The target is a DUF1659 domain-containing protein from Clostridium.

Target sequence: MAKSTNIKSSLFLKYHLGQDDKGKEVYKTQTFNNVRTAAADEDIYSVGMALGSLLPDPIVEIFRKNVHLLTEN

Starting antibody Fv, numbered sequentially along each chain: VH: EVQLVESGGGLVQPGGSLRLSCAASGFSLLAFLIHWVRQAPGKGLEWVAAIVELIDLTYYADSVKGRFTISADTSKNTAYLQMNSLRAEDTAVYYCSRIPFPPRFDVWGQGTLVTVSS VL: DIQMTQSPSSLSASVGDRVTITCRASQDIRNNLAWYQQKPGKAPKLLIYSADILQSGVPSRFSGSRSGTDFTLTISSLQPEDFATYYCQQIVFLQFTFGQGTKVEIK

The two are predicted to dock like this:
Amino acid sequence: MAKSTNIKSSLFLKYHLGQDDKGKEVYKTQTFNNVRTAAADEDIYSVGMALGSLLPDPIVEIFRKNVHLLTEN
Amino acid sequence: EVQLVESGGGLVQPGGSLRLSCAASGFSLLAFLIHWVRQAPGKGLEWVAAIVELIDLTYYADSVKGRFTISADTSKNTAYLQMNSLRAEDTAVYYCSRIPFPPRFDVWGQGTLVTVSS
Amino acid sequence: DIQMTQSPSSLSASVGDRVTITCRASQDIRNNLAWYQQKPGKAPKLLIYSADILQSGVPSRFSGSRSGTDFTLTISSLQPEDFATYYCQQIVFLQFTFGQGTKVEIK
């Protein structure tokens, strides 16, 4: 039977920068790769929203990425 | 009750070191940005350093970069400011505070006095 | 860097007066401004954030407003307990710059 262990968590903040000269929407992503793996999604969201609110461009999405190691019990 | 309590201030000679503590109660410091702000006698407020422990992020004012280190111990729910190579202009009351969402410095400690003097 | 220019540096007023304190940002900070009250020997206390939102537990005689890069703190009817120094602060670009402060004295 396999065991799943979260070994790495990352936070991505996606910002809307506006439109380019052809009218296409432009986005930028800021990445934090050293998120505590045990962190609750609610805490990550609160911190991400607080950080994003300190920046000039509006946040449109917040992502959490987890990498899990699968092992035998 | 939500509280921040600073400690570790005192009198130190120029070139010396001190470590300040900021103990949080009533909330987890992981869910907030934790800051140090200082106020020299008779002067205004100056932001010093910030930590976002949840994402391993620290940030410093130019006036203290390379001399001060902010850190946290989540098992003690406490943040720290290690101050090295202290100068007379570092003399101030040091406050810790937090930033929730939406951003604001909503809770402050009572401050701890650091005096750097020969 | 964003500079916050606060005026006046001090004022004297009577209980019941309307008091206005202004703060100008050196560039556009949208609504990312807070106001704090500090009494002698005490830590600052948050009054207003996001330019015009009253912090919980703060009396309704305090209000904030914005016109472009000019921000105003108003005390509609000054009370004896409002004797303090007031600071504006921009909360943008991880700079957290404070104004120089305005000392309010009761006549």

All structures and effects on binding described here came from computation, not experiment.

The first mutant carried light I91T, at an isoleucine that rested against the target's Leu54. It was a poorer predicted binder than the parent sequence. Threonine only grazed target Ser53 and Leu54, and light Leu94 also lost contact with Leu54. A smaller, more polar side chain probably covered that leucine less well.

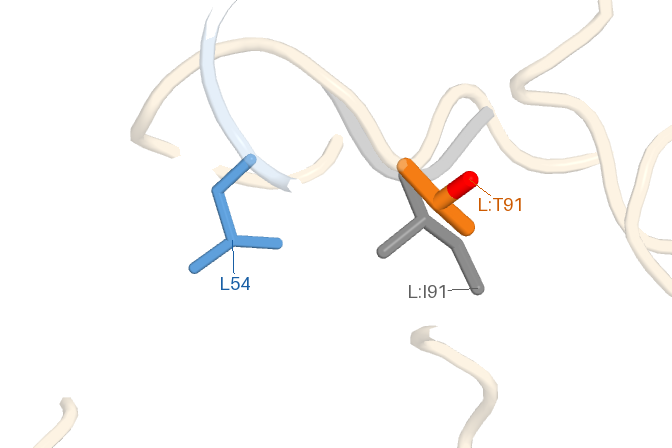
Light I91T beside target Leu54, with the old side chain in gray, the new one in orange and target residues in blue. Each close-up shows one of several predicted models, with close polar atoms joined by dashes; the text counts only contacts that most of the models share.

Heavy I55H replaced an isoleucine that packed against the target's Phe32 and Val35. This change was expected to reduce affinity sharply. The histidine could not be placed reliably, though its polar ring may have been a poor match for these greasy neighbors.

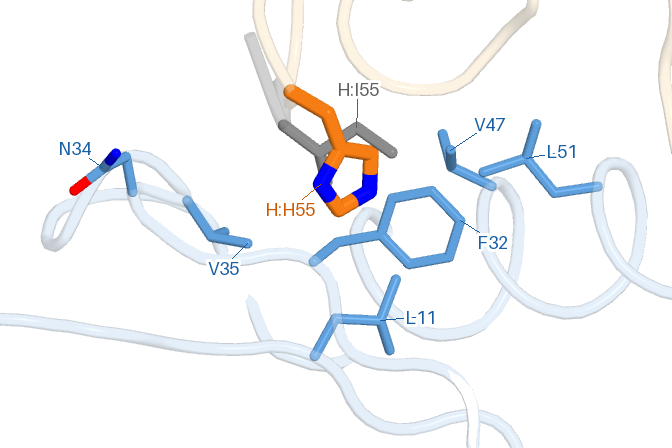
Heavy I55H, with target residues including Phe32 and Val35.

Heavy Pro103 lay against target Ser53 and Leu54, and P103L gave a poorer predicted binder. Leucine reached target Ala50 as well, and heavy Ala31 met target Asp43. However, heavy Leu33 and light Ile91 lost their packing, and light Arg30 lost a hydrogen bond to the target's Leu55 backbone. The extra bulk may have nudged the surrounding loops out of place.

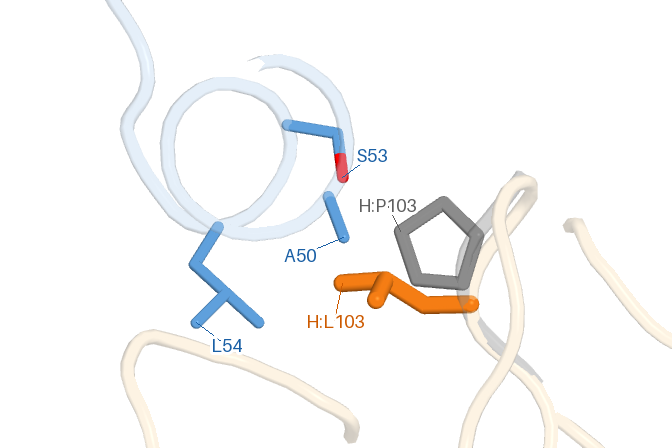
Heavy P103L near target Ala50, Ser53 and Leu54.

Heavy A31S added a hydroxyl to a residue that just brushed target Asp43 and Val47. Predicted affinity was essentially unchanged. Serine formed a hydrogen bond to Asp43, while light Arg30 and Ile91 lost contacts with the target. The new bond may have been worth little more than the bonds to water it replaced.

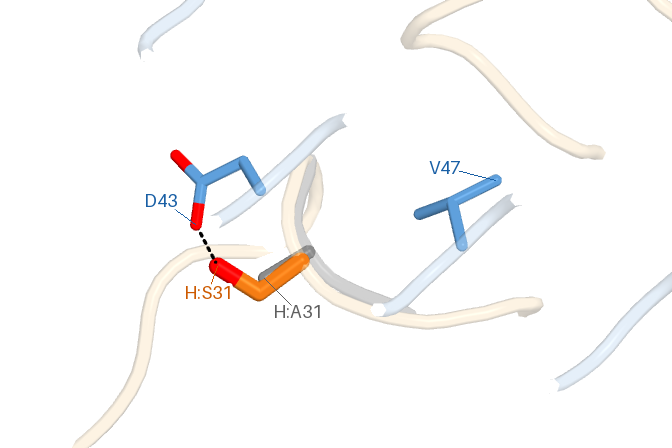
Heavy A31S near target Asp43 and Val47.

Heavy I55N put an amide where isoleucine had touched target Phe32 and Val35. The mutant was expected to bind less tightly than the parent sequence. Its pose was uncertain, but as with histidine, polarity at a hydrophobic patch was a plausible cause.

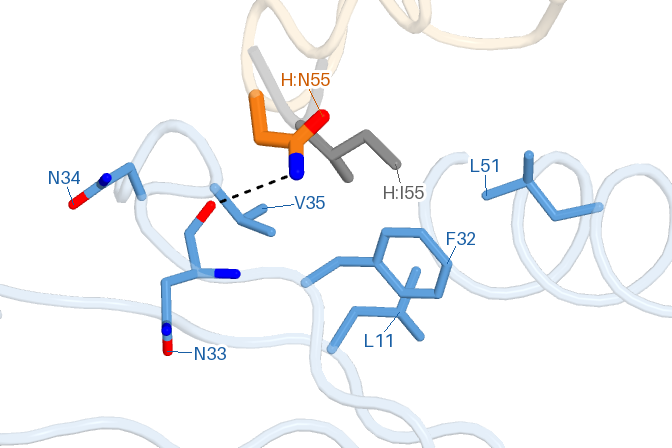
Heavy I55N, with target residues including Phe32, Asn34 and Val35.

Heavy Leu57 contacted target Phe32 and Leu51. Swapping it for its isomer, L57I, left predicted binding about where it had been. Isoleucine kept Phe32 and let go of Leu51, while heavy Ile55 picked up target Leu11, apparently an even trade.

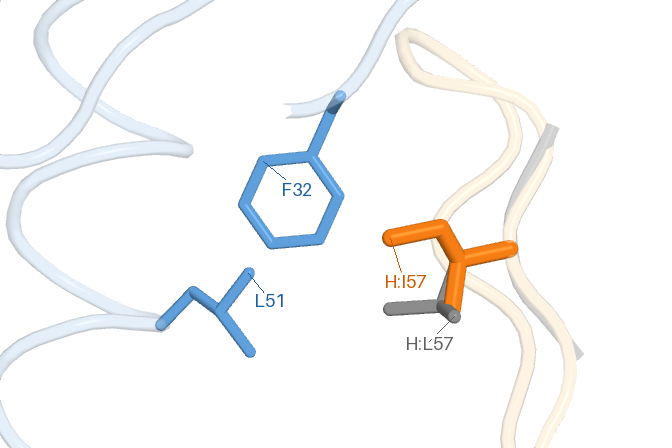
Heavy L57I beside target Phe32 and Leu51.

Heavy P103A opened up the proline that sat on target Ser53 and Leu54. This change was expected to enhance affinity, and the mutant became the parent sequence. Alanine kept that packing and added a hydrogen bond from its backbone to Ser53. Proline has no backbone NH, so freeing this donor without adding bulk likely helped, even though light Arg30 lost its bond to target Leu55 and light Ile91 slipped off Leu54.

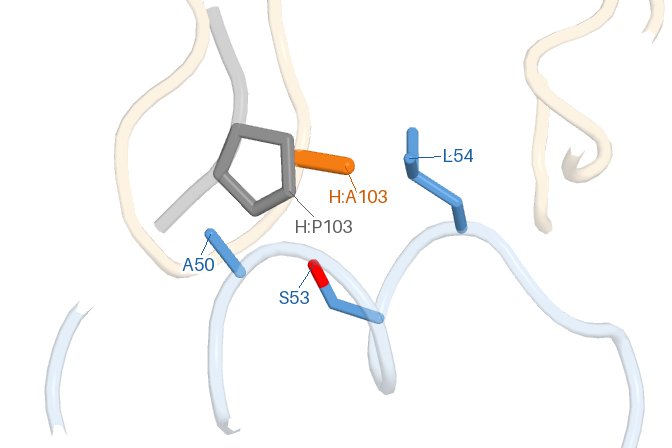
Heavy P103A near target Ala50, Ser53 and Leu54.

Heavy I55V trimmed a carbon from the side chain facing target Phe32 and Val35. The result was a poorer predicted binder. Valine still touched both, and heavy Val52 gained contact with target Leu51, so the contacts did not explain the loss. Perhaps the shorter side chain filled the space less completely.

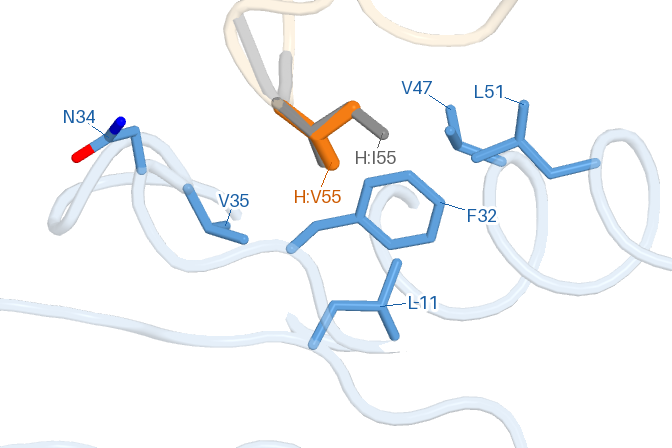
Heavy I55V, with target residues including Phe32, Val35 and Leu51.

Light N32K changed an asparagine that only skimmed target Ser53, Leu55 and Pro56. A better predicted binder emerged, and Lys32 joined heavy Ala103 in the parent sequence. The lysine donated a hydrogen bond to the backbone of Ser53. That residue lies near the end of a helix, where free carbonyl oxygens often welcome a positive charge, and lysine's length probably brought one within reach.

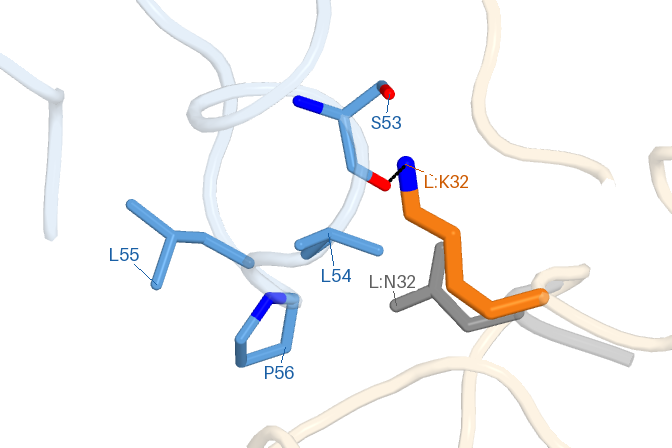
Light N32K beside target Ser53, Leu54, Leu55 and Pro56.

Heavy A103L enlarged the alanine that packed on target Ser53 and Leu54 and hydrogen-bonded to Ser53. Predicted affinity fell steeply. Leucine added contact with target Ala50, and heavy Ile55 and light Leu94 gained packing, but the hydrogen bond vanished, as did a salt bridge between light Arg30 and target Asp57. Since leucine also has a backbone NH, its size was the likelier problem.

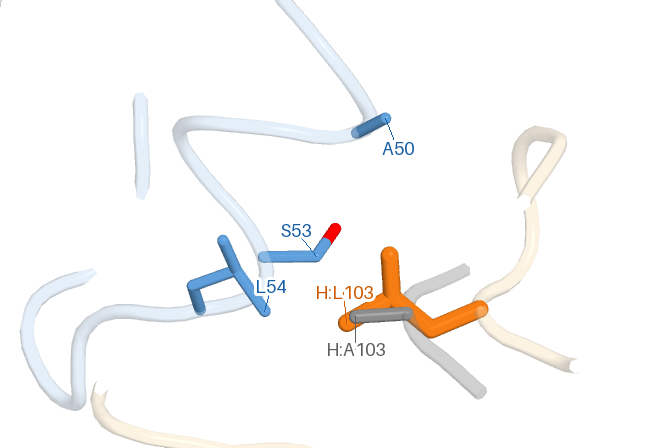
Heavy A103L near target Ala50, Ser53 and Leu54.

Heavy A31S was then tried in the updated parent sequence, where the alanine lightly touched target Asp43, Ser46 and Val47. Again, no real shift in affinity was expected. The hydrogen bond to Asp43 returned, this time with no losses elsewhere, suggesting that the bond itself contributed little.

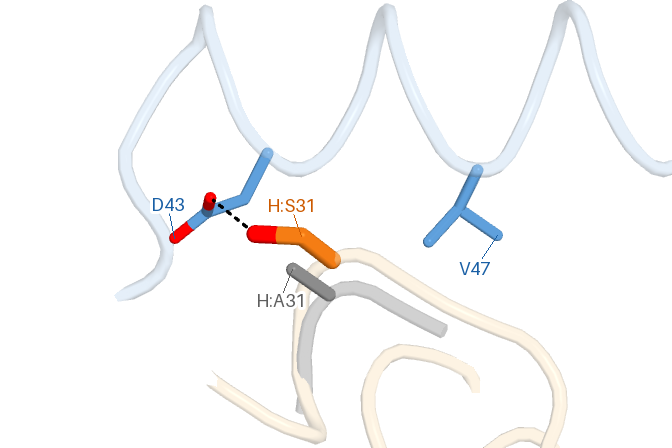
Heavy A31S in the updated parent sequence, near target Asp43 and Val47.

Heavy I55F brought an aromatic ring to the isoleucine's spot against target Phe32 and Val35. The mutant was a comparable predicted binder, and isoleucine stayed. Phenylalanine gave up Phe32 but kept Val35 and reached target Leu11, Ile44, Val47, Gly48 and Leu51. The site seemed to have room for a large hydrophobic group, although the wider contact brought no clear benefit.

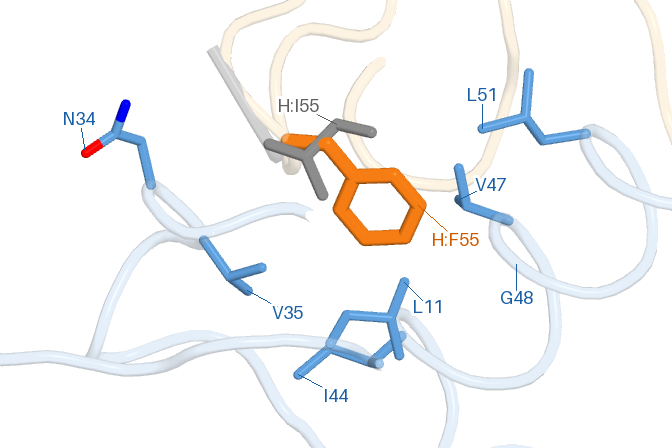
Heavy I55F among target Leu11, Val35, Ile44, Val47, Gly48 and Leu51.

Light Phe96 was among the side chains covering target Leu54. Replacing it through F96K was expected to reduce affinity. Lysine made only glancing contact with Leu54, and exchanging a broad nonpolar ring for a flexible, charged chain probably weakened the hydrophobic cluster there.

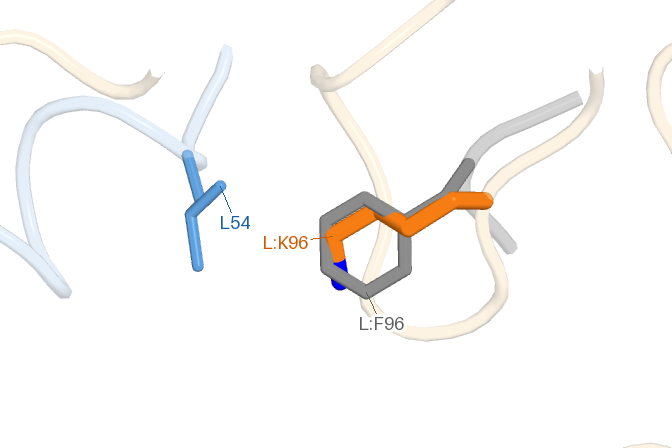
Light F96K beside target Leu54.

Light V92L lengthened a valine that rested on target Pro56. This mutant was a better predicted binder and took over as the parent sequence. Leucine held on to Pro56 and extended to target Leu55, while light Leu94 regained contact with Leu54. The longer side chain likely buried more of this nonpolar loop.

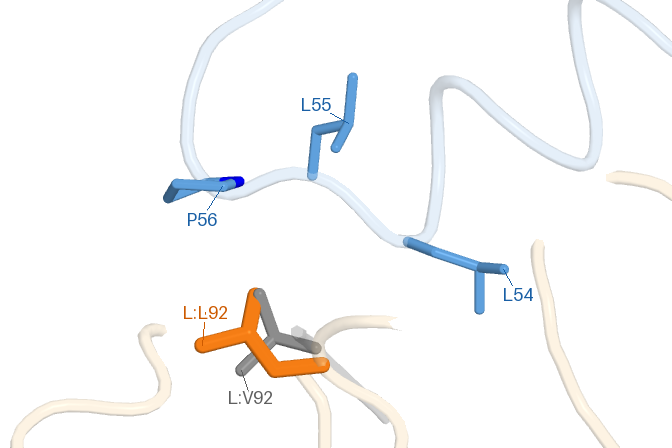
Light V92L beside target Leu54, Leu55 and Pro56.

Light L94I rearranged the branching of a leucine that leaned on target Leu54. The change was expected to make little difference to affinity and was not kept. Isoleucine preserved the contact, and heavy Leu57 touched target Phe32 again. Either isomer appeared able to cover Leu54.

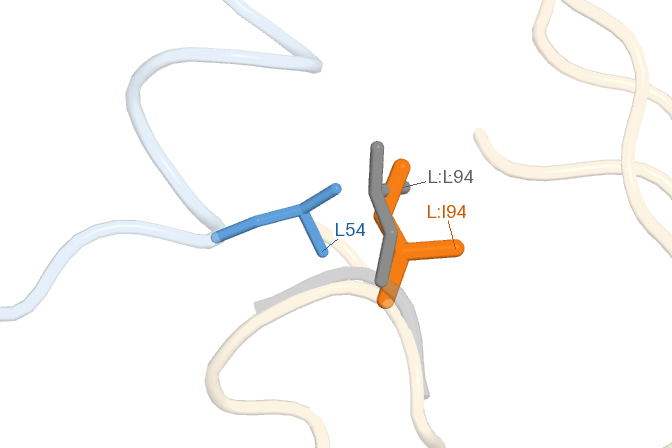
Light L94I beside target Leu54.

The best design overall combined heavy P103A, light N32K and light V92L. It was a far better predicted binder than the starting antibody, with a confidently modelled interface.

Final sequence: VH: EVQLVESGGGLVQPGGSLRLSCAASGFSLLAFLIHWVRQAPGKGLEWVAAIVELIDLTYYADSVKGRFTISADTSKNTAYLQMNSLRAEDTAVYYCSRIPFPARFDVWGQGTLVTVSS VL: DIQMTQSPSSLSASVGDRVTITCRASQDIRNKLAWYQQKPGKAPKLLIYSADILQSGVPSRFSGSRSGTDFTLTISSLQPEDFATYYCQQILFLQFTFGQGTKVEIK

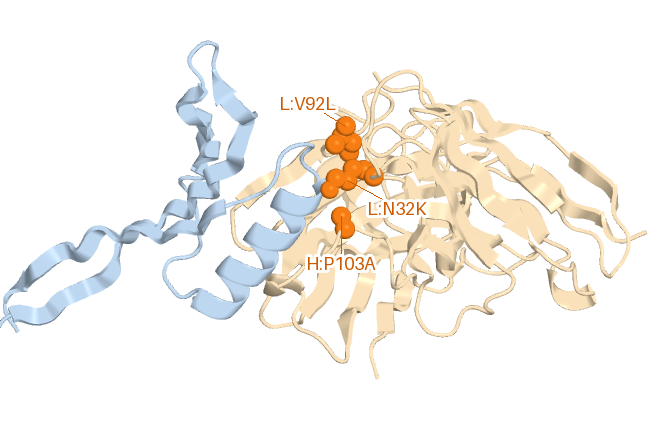
The final complex, with the target in pale blue, the antibody in pale orange and side chains that differ from the start as orange spheres.

For this target, the predictions favor a binder that wraps the stretch from Ser53 to Asp57, where a helix runs into a loop. Target Leu54 takes hydrophobic cover from light Phe96 and a leucine or isoleucine at light 94, plus a backbone hydrogen bond with light Phe93. Leucine suits light 92, against target Leu55 and Pro56. Target Ser53 favors a small residue with a free backbone NH at heavy 103 and a long, positive donor at light 32. Light Arg30 pairs with target Asp57.

Elsewhere, the predictions favor a sizeable hydrophobic residue at heavy 55, either isoleucine or phenylalanine, beside target Val35. Heavy Leu33, Leu54 and Phe101 pack along the target's helical surface, and heavy Glu53 forms a salt bridge with target Arg36, though these positions were never varied.

The changes to avoid, by these predictions, are leucine's bulk at heavy 103, a polar or shorter side chain at heavy 55, and polar or charged replacements at light 91 and 96. An added hydrogen bond to target Asp43 is expected to gain little.